Client: My target is the inhibitor I9 domain-containing protein from Pichiaceae, or possibly one domain of it.

Target sequence: MTNPDFKTYIVTLKENAAVENFKKAINAIGGEIGHEYSLIKGFSIKIPSISASELHKTEGINTIEEDKEVNIQ

Starting minibinder: MPSFLKRVYEEIEKRSKSPPSAQSVADSGIKIVDDDDDDDDDDGGGSSKSKKKKKMLKKKLQILRKEAEDISHRAVIIQLRIILKMFMQ

Where is the site?

Consultant: It spans the target's strand residues I10, T12, H35, E36, E65 and E66, and loop residues Y37, S38, L39, I40, D67, K68, V70 and I72. Every structure I describe, and every gain, loss or tie, is computed rather than measured. Each step is compared with the working design, the best so far. Initially that is your minibinder, which has no reliable placement on the target.

Client: Is E67L bad news for binding?

Consultant: Yes, predicted binding suffers, so E67 stays in helix 3. Neither version docks convincingly, so contacts cannot explain the loss.

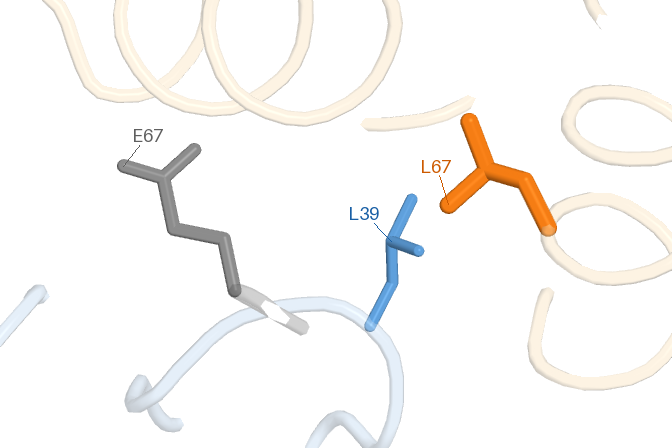
E67L near target L39, with the old binder laid onto the new pose, the old side chain gray, the new orange and the target blue. The close-ups each come from a single predicted structure, whose polar contacts are dashed; the text counts only contacts that most of the models share.

Client: In your view, is P20V/A75G a gain or a loss?

Consultant: A predicted gain, and it becomes the working design. A credible pose appears, with G75 in helix 4 grazing target I10 and Y37, while loop residue V20 makes no lasting contact. Removing a methyl group may let the helix approach more closely, but neither change is tested alone.

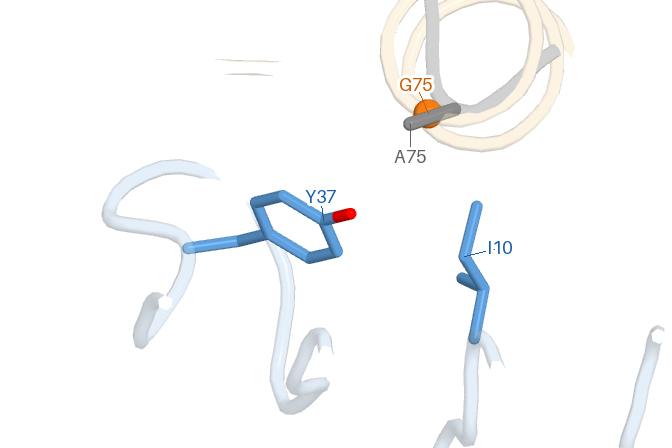
A75G beside target I10 and Y37.

Client: Is E67I/R74F worth synthesizing for tighter binding?

Consultant: Probably not; predicted binding looks unchanged, so the working design stands. E67 hydrogen-bonds to the side chain and backbone of target S38, whereas I67 finds no steady partner. In helix 4, R74 lies against target I10 and D67, and F74 against I10 and Y37. The pose also shifts, so different packing may offset the lost bonds.

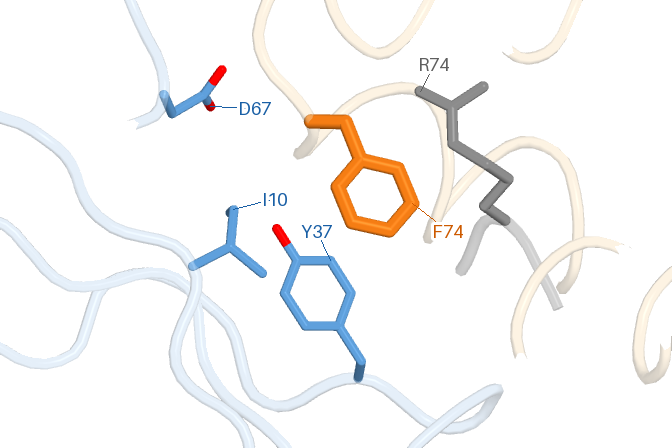
R74F with target I10, Y37 and D67, the old binder laid onto the new pose.

Client: Is D70E/R74F an upgrade?

Consultant: No, a large predicted downgrade, and it is dropped. D70's light touch on target H35 and R74's packing against target I10 and D67 give way to no dependable pose. Since F74 is tolerated alongside I67, I cannot blame it alone.

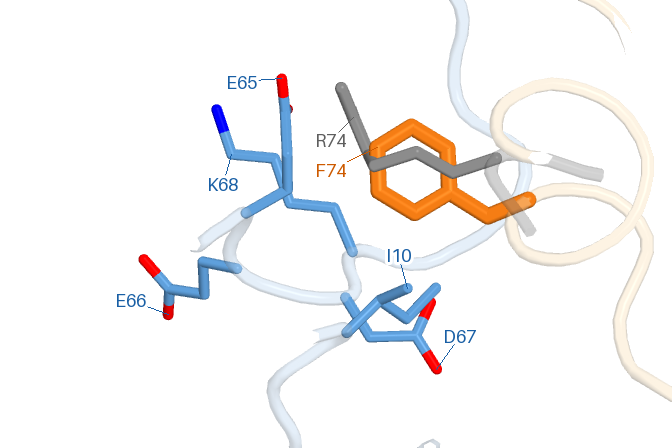
R74F among target I10, E65, E66, D67 and K68.

Client: Frankly, is E67A/I83E bad news?

Consultant: Yes, modelled binding suffers, and neither change is kept. The pose becomes uncertain. Alanine cannot reproduce E67's hydrogen bonds to target S38, and E83 puts a charge where isoleucine in helix 4 meets the target's hydrophobic L39. Either could be costly.

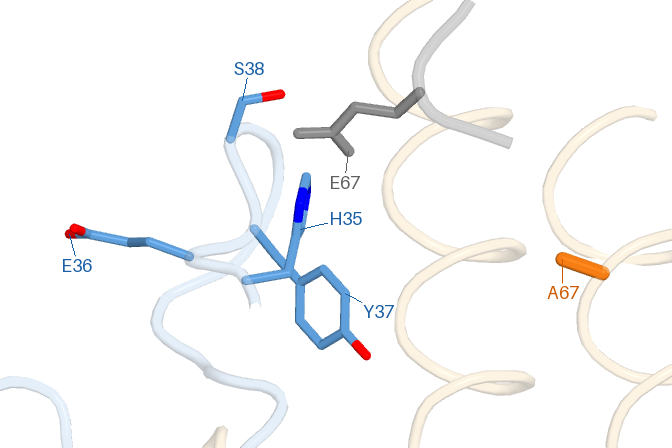
E67A laid onto the earlier pose, near target H35, Y37 and S38.

Client: Would you call M1S/D70K a gain or a loss?

Consultant: A computed gain, and both carry forward. Binder position 1 has no stable contact either way. K70 rests against target H35, which D70 only brushes, and E67 adds packing with target Y37. Lysine's longer reach plausibly helps, though its effect is not isolated.

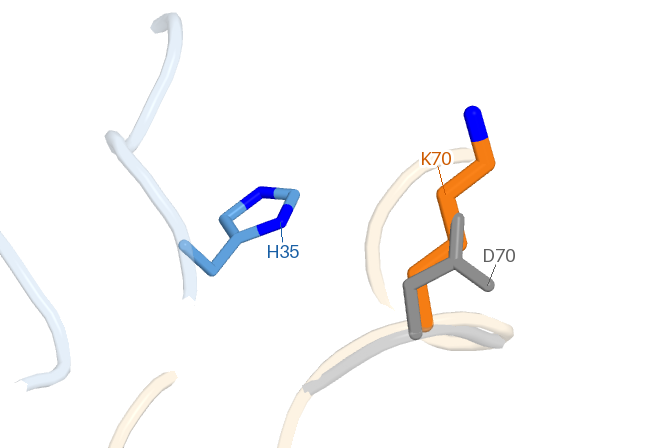
D70K beside target H35.

Client: If I want tighter binding, is I78V/I82R worth making?

Consultant: No, it is predicted to bind worse, so both isoleucines stay. The shorter V78 keeps target I10 but loses E65, while R82 still meets target I40, bringing charge to a hydrophobic contact. Elsewhere, R74 loses its salt bridge to target D67 and its hydrogen bond to target E66's backbone, and E67 stops packing against target H35. The disturbance seems to spread across both helices.

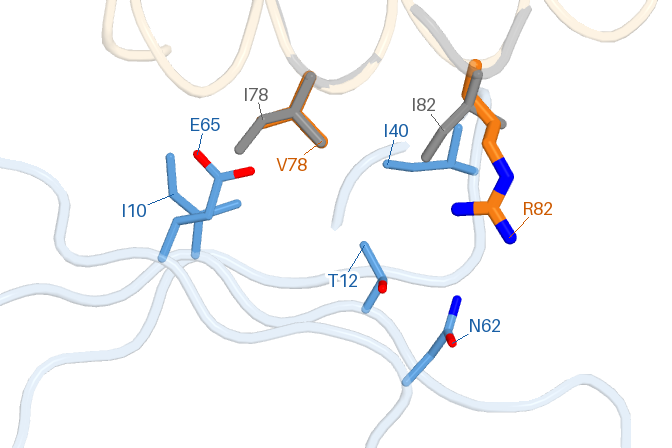
I78V/I82R with target I10, T12, I40 and E65.

Client: Is L64H/E67D/I78V/Q79L an upgrade?

Consultant: No, a steep downgrade in the predictions, and it is discarded. In the working design, L64 covers target L39, E67 bonds to target H35 and S38, I78 meets target I10 and E65, and Q79 lies against target Y37 and I40. With all four altered, no trustworthy pose remains, and no single culprit stands out.

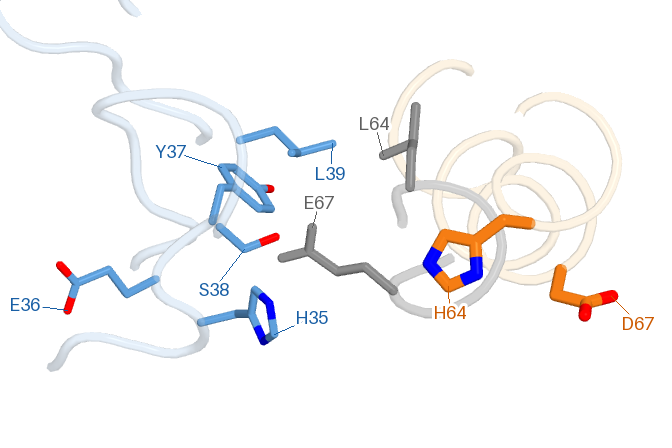
L64H/E67D laid onto the earlier pose, near target H35 through L39.

Client: Does G29V spell bad news for binding?

Consultant: No, good news: predicted binding rises, and V29 joins the working design. Neither residue holds a target contact, so the interface offers no explanation. Replacing a flexible glycine in helix 2 might steady the binder's fold.

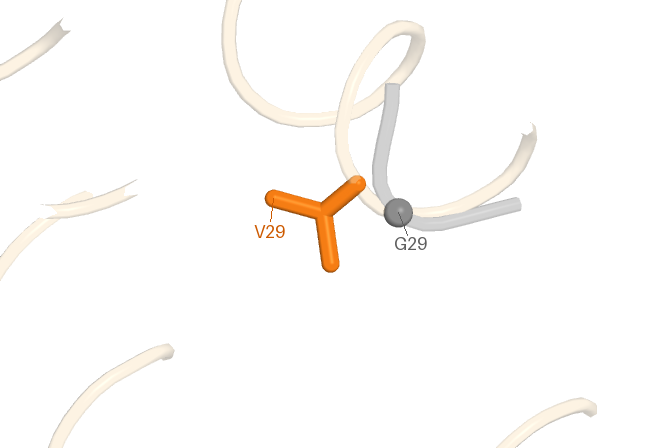
G29V, with no target residue close enough to draw.

Client: Is S18M/I63R/I78T/M86R a gain or a loss?

Consultant: A gain, by prediction, and all four are adopted. Unlike their predecessors, loop residue M18 brushes target V70 and R86 in helix 4 hydrogen-bonds to target L39's backbone. R63 preserves isoleucine's packing against that L39, presumably through its hydrocarbon stem. T78 keeps target I10 but gives up E65, which the binder's R74 now engages through packing and a salt bridge. The new polar contacts may drive the gain, but credit belongs to the group.

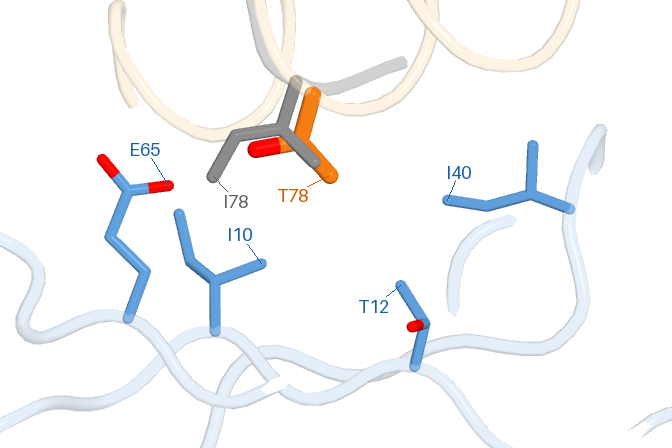
I78T among target I10, T12, I40 and E65.

Client: Is P19E worth synthesizing?

Consultant: Probably not; expected binding is about level, so P19 remains. That loop proline skims target V70 and I72, while glutamate settles against V70 alone, apparently an even trade.

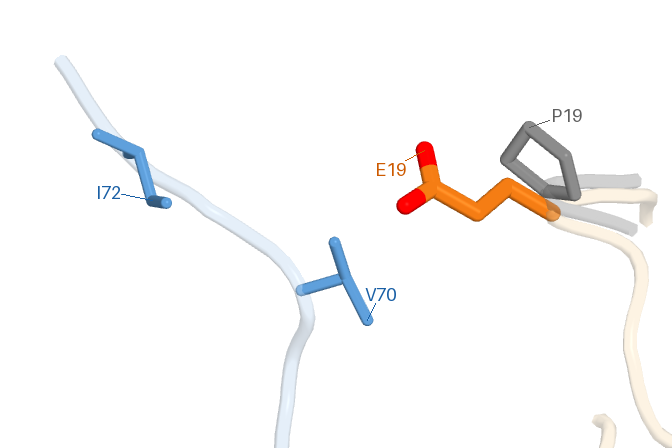
P19E beside target V70 and I72.

Client: Does E67S/H73Q/I83L/R86H count as an upgrade?

Consultant: No, a modelled downgrade, and it is set aside. S67 loses glutamate's whole network with target H35, Y37 and S38, and H86 loses the bond to target L39's backbone. Both may be too short. Q73 still grazes target V70 and L83 still meets target L39, so they look less suspect.

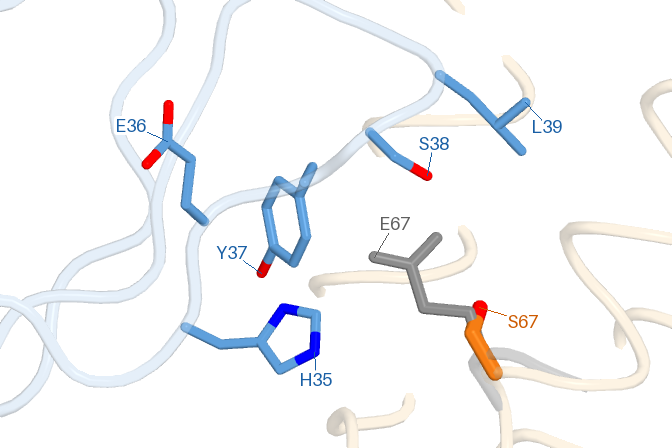
E67S facing target H35 through L39.

Client: Plainly, is K60L/I83V bad news?

Consultant: No, computed binding rises, and this becomes the working design. Both positions, in helices 3 and 4 respectively, contact target L39 before and after. E67 gains packing against target S38, and Q79 gains a hydrogen bond to target L39's backbone. An uncharged leucine and a smaller valine may together seat that loop more snugly.

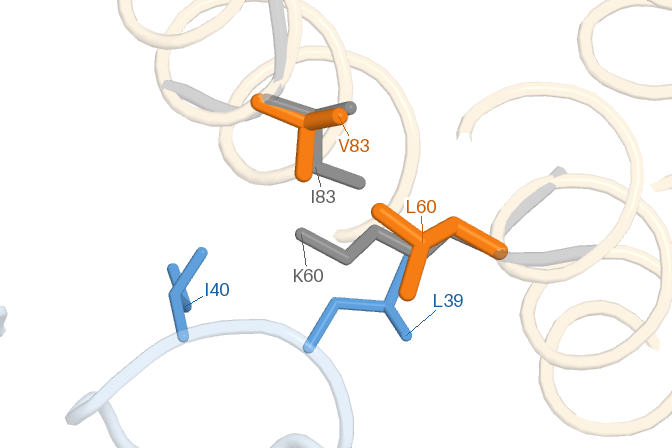
K60L/I83V around target L39 and I40.

Client: How do you read K6R/I82T, gain or loss?

Consultant: A predicted loss, so neither is retained. Position 6 in helix 1 has no regular target partner in either form. T82 still touches target I40, but a smaller, polar side chain probably suits that hydrophobic neighbour less well than isoleucine does.

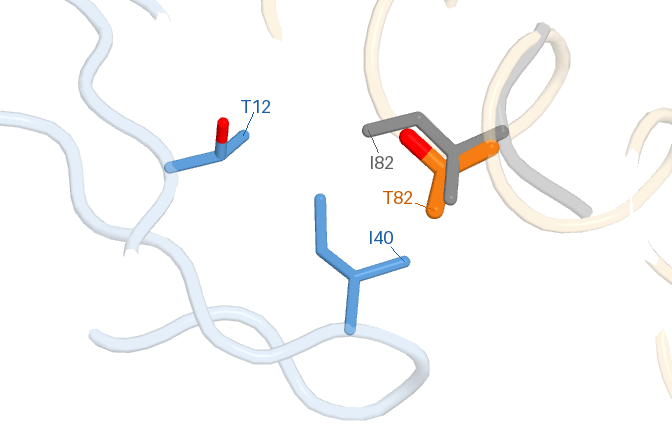
I82T near target T12 and I40.

Client: Should I synthesize S16A/L64A/E67D/I82V for tighter binding?

Consultant: No, it is expected to bind far worse, and the working design holds. A64 scarcely reaches target L39, and L60 loses that contact too, although Q79 picks it up. D67 keeps the hydrogen bonds to target S38 but loses H35 and Y37. V82 still meets target I40, and A16 newly grazes target V70. Shorter side chains at 64 and 67 are the likeliest problem.

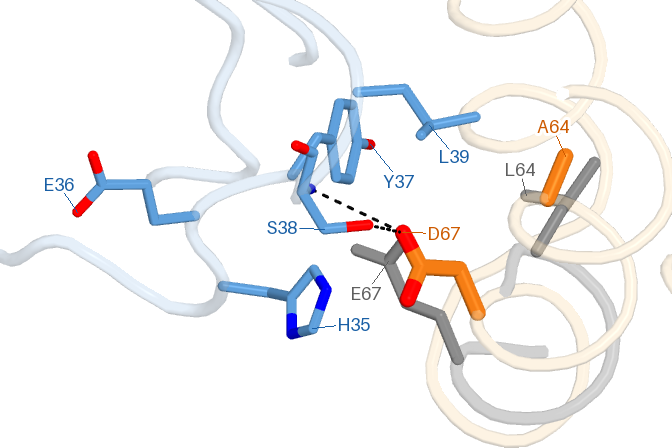
L64A/E67D facing target H35 through L39.

Client: Is I82A/R86Q an upgrade?

Consultant: No, a predicted downgrade, and it is left behind. Alanine reduces I82's packing against target I40 to a faint touch, and Q86 lacks arginine's bond to target L39's backbone. Both losses may contribute.

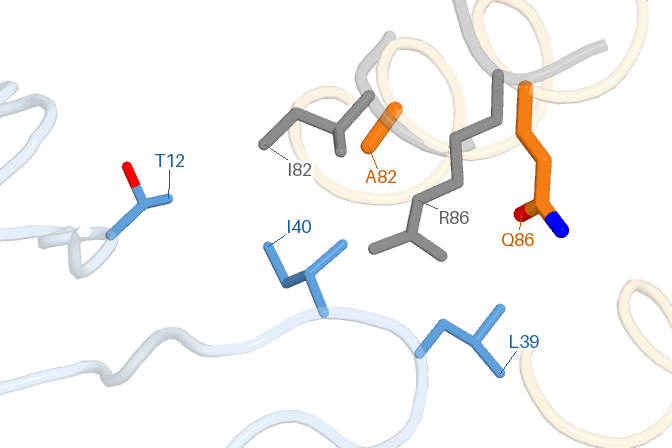
I82A/R86Q with target T12, L39 and I40.

Client: Is D42E/G44A bad news for binding?

Consultant: No, the prediction is neutral news, and the changes are not carried forward. Both sit in a binder loop, without persistent target contacts before or after.

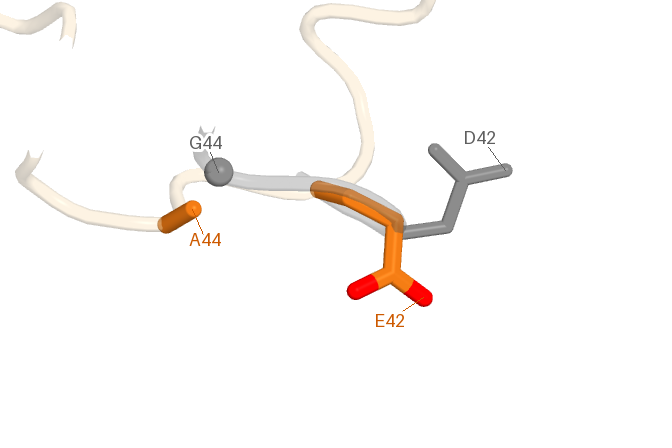
D42E/G44A, with no target residue near enough to show.

Client: Which design comes out best overall?

Consultant: The one carrying M1S/S18M/P20V/G29V/K60L/I63R/D70K/A75G/I78T/I83V/M86R. Its predicted binding is far better than the starting design's, and its interface is modelled with confidence.

Final sequence: SPSFLKRVYEEIEKRSKMPVSAQSVADSVIKIVDDDDDDDDDDGGGSSKSKKKKKMLKKLLQRLRKEAEKISHRGVITQLRIVLKRFMQ

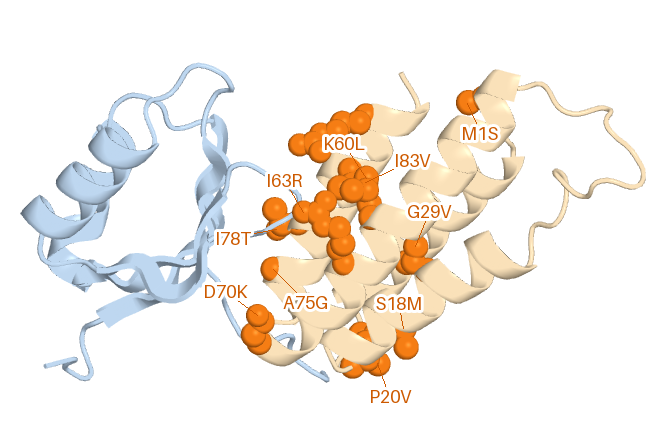
The final complex, with the target pale blue, the binder pale orange and side chains that differ from the start as orange spheres.

Client: What does this target want from a binder?

Consultant: The predictions favor an interface carried by helices 3 and 4. Hydrophobic L60, L64 and V83, together with R63, surround target L39, while I82 covers target I40. Long polar side chains secure the same stretch: E67 bonds to target H35 and S38, R63 to target S38's backbone, and Q79 and R86 to target L39's backbone. K70 and I71 lean on target H35.

Across the site, they favor R74 pairing with target E65, T78 against target I10, and a small G75 nearby. S72 bonds to target D67, while H73 and P19 meet target V70 and I72.

They disfavor variants that shorten E67 or R86, shrink L64, put a charge at binder position 83, or make position 82 small or polar. Most of those changes come in combinations, so the overall pattern is firmer than any single preference.